# Antibody substitutions at the surface of a PRC-barrel protein

The starting design is an antibody Fv set against a PRC-barrel domain-containing protein from Candidatus Yanofskybacteria. All structures and binding effects here come from computation, not measurement.

Target sequence: MRLSLSQKWVDKLVNLPETGMGYQIVDVYLESGAIVRKILVINCEELVIHPPWTFFENDIQDICLSPQNKQA

Starting design: VH: EVQLVESGGGLVQPGGSLRLSCAASGFPFDLFYIHWVRQAPGKGLEWVASIVADTGTTSYADSVKGRFTISADTSKNTAYLQMNSLRAEDTAVYYCARKRLKFFAYWGQGTLVTVSS VL: DIQMTQSPSSLSASVGDRVTITCRASQSIRNLLAWYQQKPGKAPKLLIYSASTLQSGVPSRFSGSRSGTDFTLTISSLQPEDFATYYCQQSYSYPLTFGQGTKVEIK

Residues are numbered sequentially along each chain, not by an antibody scheme. Heavy-chain CDR3 lies across the target's Glu18, Met21, Asn43 and Cys44, with salt bridges to Glu18 and Glu45. Heavy-chain CDR1 and CDR2 reach strand residues including Arg2, Tyr23, Ile42 and Glu46, while the light chain meets helical Gln7, Asp11 and Val14. Each candidate is built from, and compared with, the best design so far, called the reference.

## The flanking loops

The first candidate combines heavy-chain L31I in CDR1 with light-chain Y92W in CDR3. Leu31 hydrogen-bonds through its backbone to target Arg2, and Tyr92 rests against target Gln7. Introduced together, the substitutions are predicted to be about neutral for binding, and neither is kept. Both contacts persist, plausibly because one uses the backbone and the other still has an aromatic ring, though heavy-chain Lys99 loses touch with target Asn43.

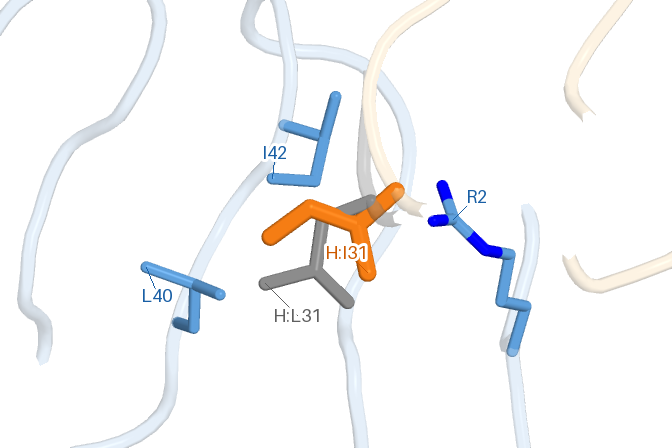
Heavy-chain L31I near target Arg2, Leu40 and Ile42, with the old side chain gray, the new one orange and target residues blue. Each close-up shows one of several predicted models, with close polar atoms joined by dashes; only those that persist from model to model count as bonds in the text.

Light-chain S50E replaces a CDR2 serine that only grazes target Val14. Modeling suggests that the binder loses affinity, so Ser50 stays. The variant has no reliable placement, but a charge beside hydrophobic Val14 may be unwelcome.

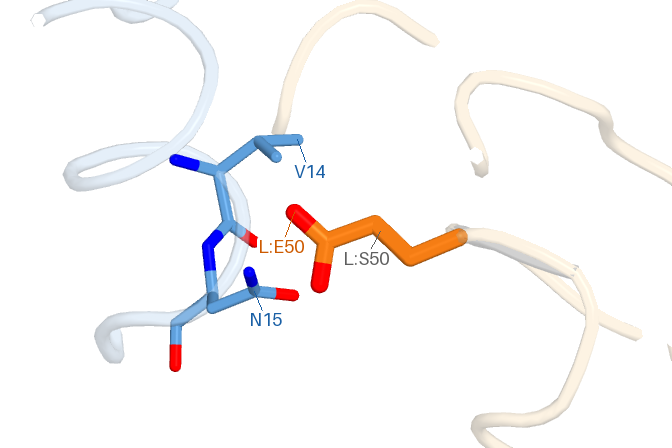
Light-chain S50E, overlaid on the reference pose, near target Val14 and Asn15.

## Heavy-chain CDR3 and the surrounding loops

Heavy-chain R100I and L101Y alter adjacent CDR3 residues. Arg100 forms a salt bridge with target Glu18, while Leu101 touches Glu18 and Cys44 and makes backbone hydrogen bonds to Glu18 and Asn43. The predicted result is a large affinity gain, and this becomes the reference.

Ile100 trades the salt bridge for nonpolar contact with target Met21. Tyr101 keeps the leucine's contacts, reaches Val14, and hydrogen-bonds to the target backbone at Leu16 and Glu18. Nearby, heavy-chain Leu31, Val52 and Arg98 gain contacts, while Lys99, Lys102 and Phe103 lose some. Tyrosine's ring and hydroxyl seem suited to this partly nonpolar, partly polar site, but the two substitutions share the credit.

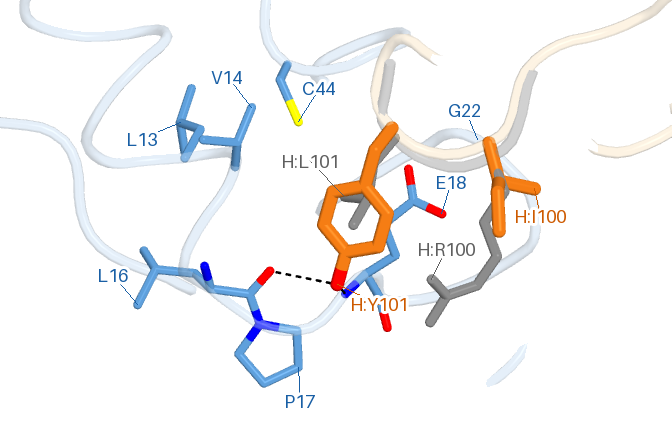
Heavy-chain L101Y and R100I near target Val14, Leu16, Glu18 and Cys44.

Heavy-chain Y106S removes a CDR3 ring lying against target Met21, and light-chain R30S removes a CDR1 salt bridge to target Asp11. Relative to the reference, the pair seems to strongly disfavor complex formation and is dropped. The model cannot place this variant with confidence, so either lost contact could be responsible.

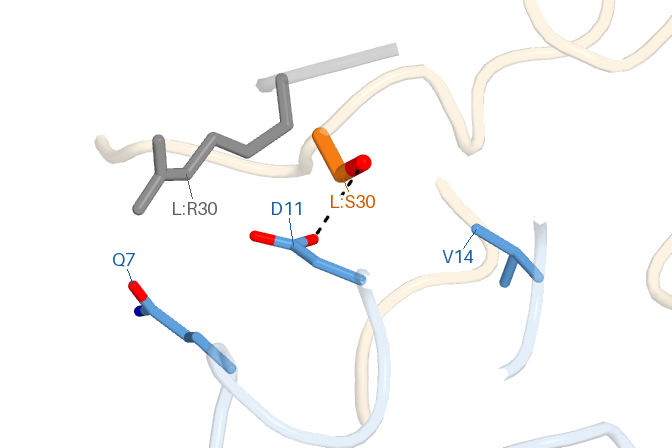
Light-chain R30S near target Gln7, Asp11 and Val14.

Heavy-chain Y101S shrinks the tyrosine spanning target Val14, Glu18 and Cys44, alongside light-chain Y94D at a CDR3 position with no stable target contact. This candidate is predicted to be much the weaker binder and is set aside. Ser101 retains only its backbone hydrogen bonds, and heavy-chain Leu31 leaves target Leu40. Loss of the ring and its hydroxyl is a likely cause, though Asp94 may contribute.

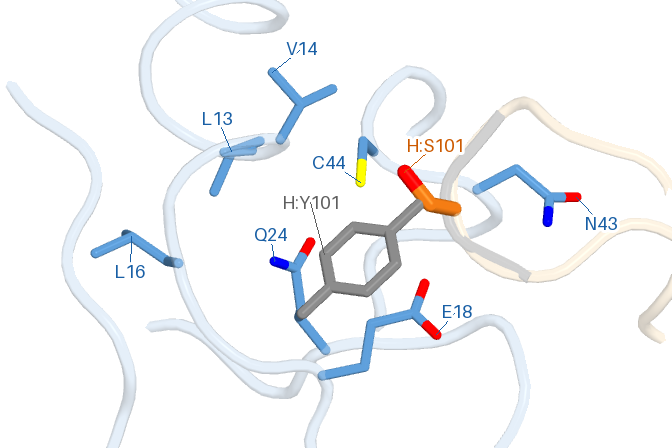
Heavy-chain Y101S near target Val14, Leu16, Glu18 and Cys44.

Heavy-chain D54N neutralizes the CDR2 partner of target Arg2, while heavy-chain Y101F removes the hydroxyl that bonds to the target backbone. Where both are made, predicted affinity falls sharply, and the reference stands. Asn54 offers Arg2 a hydrogen bond in place of a salt bridge, and heavy-chain Leu31 loses target Leu40. Phe101 keeps the ring contacts and adds Pro17, but lacks the side-chain hydrogen bonds. Both polar losses may matter.

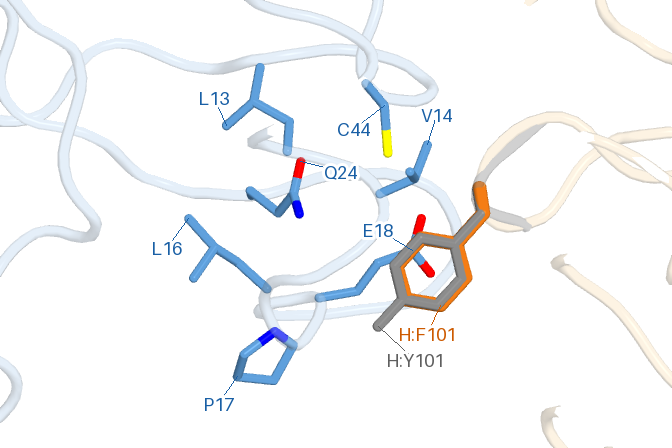
Heavy-chain Y101F near target Val14, Leu16, Pro17 and Glu18.

Heavy-chain L31Y enlarges a residue touching target Arg2 and Leu40. It comes with heavy-chain K102H, replacing a CDR3 lysine that contacts target Val10 and pairs with Glu45. The combination is a large predicted setback for binding and is discarded. No dependable pose emerges to show whether either new ring fits poorly.

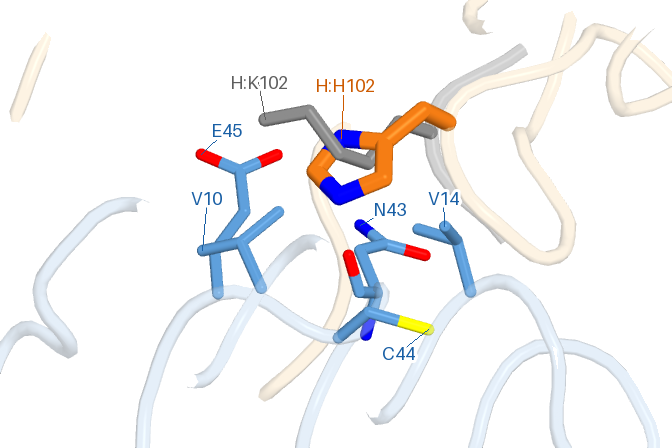
Heavy-chain K102H near target Val10, Cys44 and Glu45.

Heavy-chain Y106I changes the ring against target Met21, and light-chain S50M lengthens the serine grazing target Val14. Modeling suggests that the binder roughly retains its affinity, and the reference is unchanged. Ile106 still meets Met21, and Met50 now lies against Val14. Both nonpolar patches appear to accept aliphatic partners, with no net benefit.

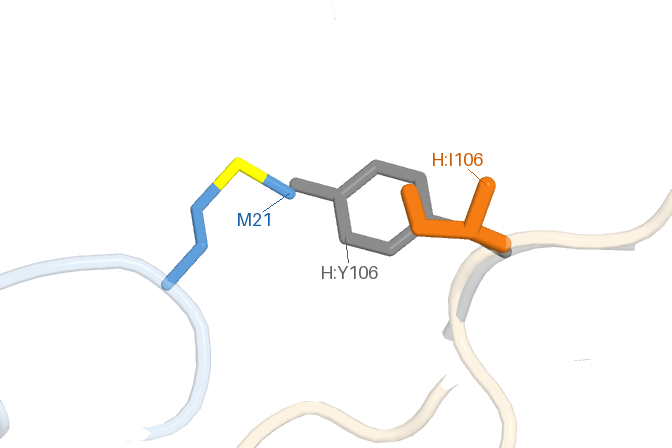
Heavy-chain Y106I beside target Met21.

Heavy-chain I100Y puts a ring where isoleucine meets target Met21, and light-chain R30L replaces the arginine paired with target Asp11. The prediction is a large affinity loss, so neither is adopted. The pose is uncertain: tyrosine may crowd the site, or leucine may leave Asp11 without a polar partner.

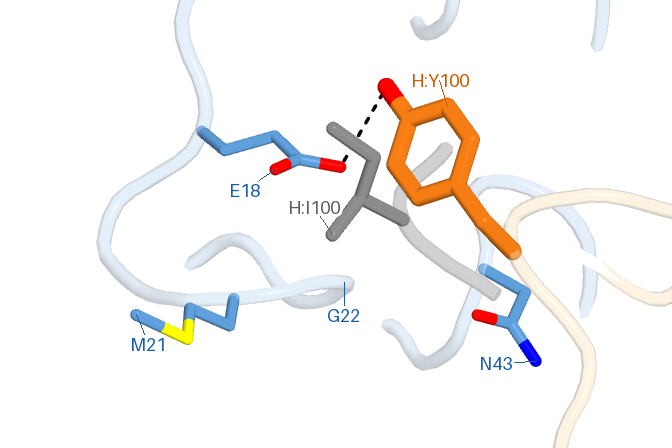
Heavy-chain I100Y near target Glu18, Met21, Gly22 and Asn43.

Heavy-chain D30E extends a CDR1 residue that just brushes target Arg2, while heavy-chain Y101F again removes the hydroxyl bonded to the target backbone. Relative to the reference, this seems to disfavor complex formation and is not kept. Glu30 remains peripheral, and Phe101 keeps its ring contacts without the hydroxyl's bonds. Two predicted losses sharing Y101F implicate that hydroxyl, though neither isolates it.

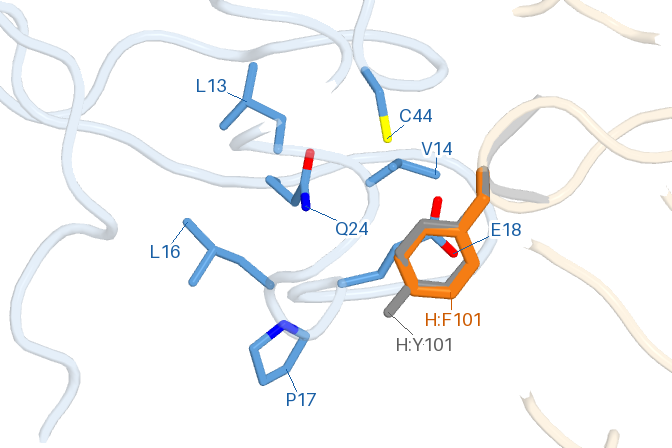
Heavy-chain Y101F near target Val14, Leu16, Glu18 and Cys44.

Heavy-chain Y101R alone replaces the ring lying among target Val14, Glu18 and Cys44. This variant is computed to be a far weaker binder, so tyrosine stays. Arg101 hydrogen-bonds to the backbone of target Val14 and Leu16, but loses the nonpolar contact with Val14. Hydrogen bonding apparently cannot compensate for the missing ring.

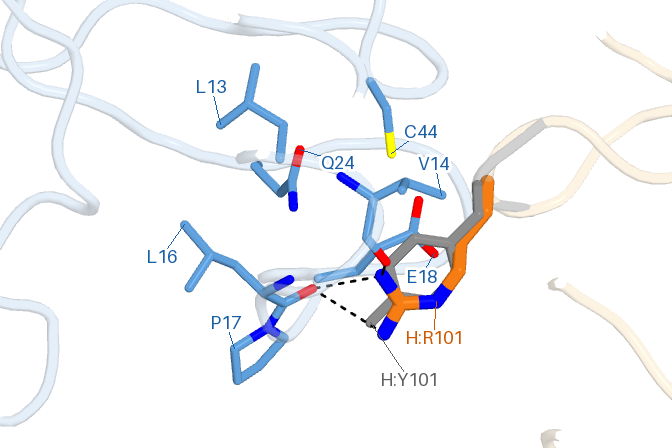
Heavy-chain Y101R near target Val14, Leu16, Glu18 and Cys44.

Heavy-chain K102R preserves the positive charge of the lysine contacting target Val10 and Glu45. With this substitution, predicted affinity drops steeply, and it is rejected. Arg102 keeps both contacts, including the salt bridge, and adds target Cys44, so the contacts do not explain the result.

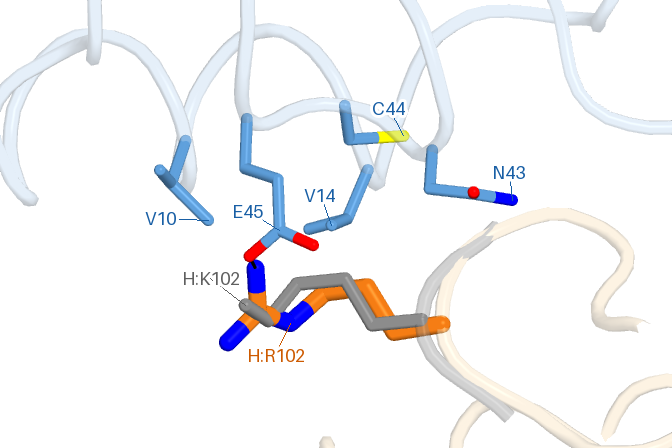
Heavy-chain K102R near target Val10, Cys44 and Glu45.

## Along the target's helix and strands

Heavy-chain V52I enlarges a CDR2 residue against target Arg2, and light-chain L32I reshapes a CDR1 residue against target Val14. Together they are a large predicted setback and are not retained. Both contacts survive, and light-chain Arg30 even gains packing with target Asp11, leaving the cause unclear.

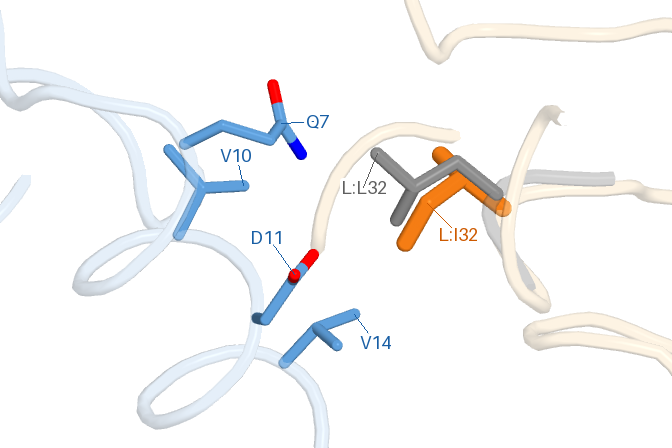
Light-chain L32I near target Val10, Asp11 and Val14.

Light-chain R30T shortens the residue salt-bridged to target Asp11. Modeling suggests that the binder gains affinity, making this the new reference. Thr30 both hydrogen-bonds to Asp11 and nestles against it. A compact side chain with a hydroxyl and a methyl group may fit better than flexible arginine. The earlier serine and leucine each offer only one kind of interaction, although both came with other substitutions.

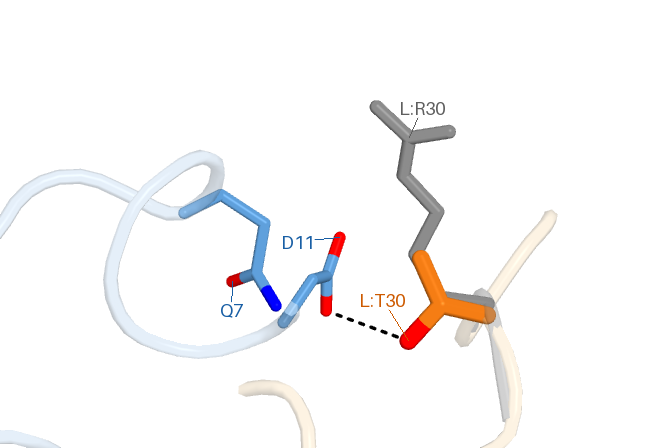
Light-chain R30T near target Gln7 and Asp11.

Heavy-chain K102T replaces the lysine at target Val10 and Glu45, while light-chain Y92H changes the ring against target Gln7. The pair yields a predicted affinity gain and becomes the reference. Thr102 touches Glu45 but gives up the salt bridge and Val10, and heavy-chain Phe103 regains target Val14. His92 maintains contact with Gln7 and adds a hydrogen bond. That bond or a better-seated heavy-chain loop could explain the gain.

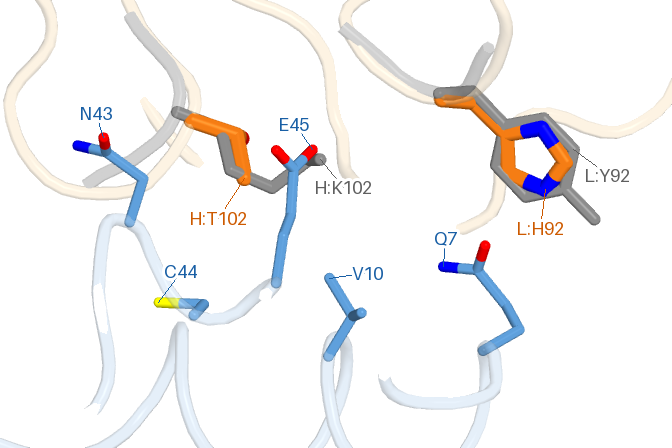
Heavy-chain K102T and light-chain Y92H near target Gln7, Val10 and Glu45.

Heavy-chain D54A removes the carboxylate paired with target Arg2. Relative to the reference, it seems to disfavor complex formation, so aspartate stays. Ala54 makes no lasting target contact, and heavy-chain Val52 also loses Arg2, suggesting that the salt bridge holds this arginine against CDR2.

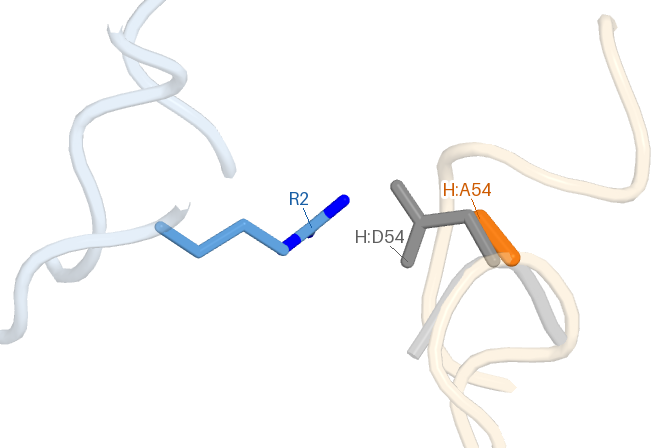
Heavy-chain D54A beside target Arg2.

Heavy-chain F32M replaces the CDR1 ring against target Gly22, Tyr23 and Ile42, and heavy-chain Y106H changes the ring against target Met21. This candidate is predicted to bind much more weakly and is dropped. Its placement is unreliable, but a poorer nonpolar fit at either position is plausible.

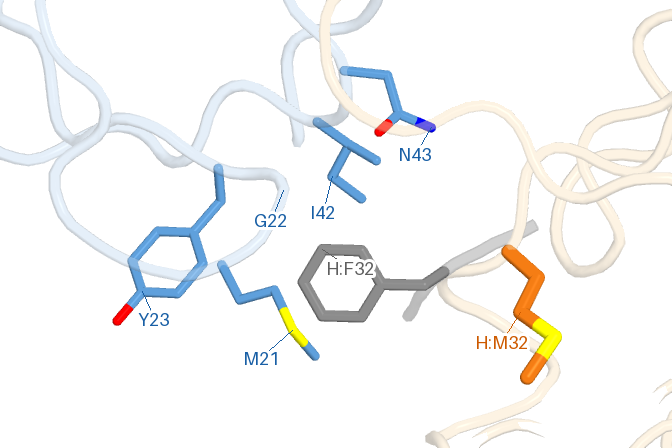
Heavy-chain F32M near target Gly22, Tyr23 and Ile42.

## What the target asks of a binder

The best design carries heavy-chain R100I, L101Y and K102T with light-chain R30T and Y92H. Its interface is confidently modeled, and it is predicted to bind far better than the start.

Final design: VH: EVQLVESGGGLVQPGGSLRLSCAASGFPFDLFYIHWVRQAPGKGLEWVASIVADTGTTSYADSVKGRFTISADTSKNTAYLQMNSLRAEDTAVYYCARKIYTFFAYWGQGTLVTVSS VL: DIQMTQSPSSLSASVGDRVTITCRASQSITNLLAWYQQKPGKAPKLLIYSASTLQSGVPSRFSGSRSGTDFTLTISSLQPEDFATYYCQQSHSYPLTFGQGTKVEIK

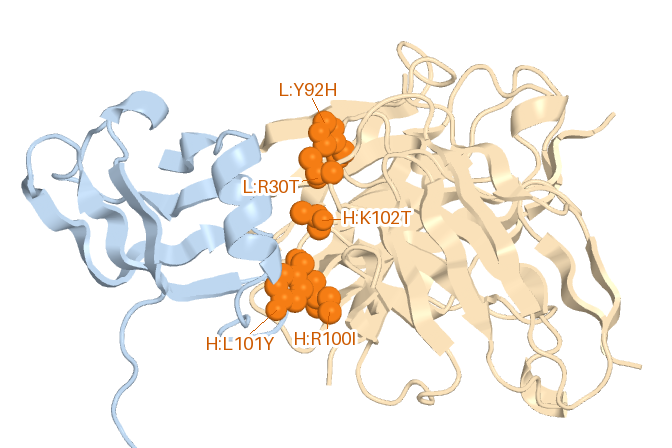
The final complex, with the target pale blue, the binder pale orange and side chains that differ from the start as orange spheres.

The predictions favor tyrosine at heavy-chain 101, with its ring among target Val14, Glu18 and Cys44 and its hydroxyl reaching the target backbone. They favor nonpolar surfaces around the target's Met21 loop, supplied by heavy-chain Ile100, Phe32 and Tyr106, where isoleucine also seems tolerated at 106. At the target helix they favor modest-sized hydrogen-bonding partners: light-chain Thr30 for Asp11 and, with less direct evidence, His92 for Gln7.

Charge pairing appears worth preserving between heavy-chain Asp54 and target Arg2, whereas the salt bridges to target Asp11, Glu18 and Glu45 appear dispensable. The predictions argue against replacing heavy-chain Tyr101, against arginine at heavy-chain 102, where the best design has threonine, and against glutamate at light-chain 50 beside target Val14.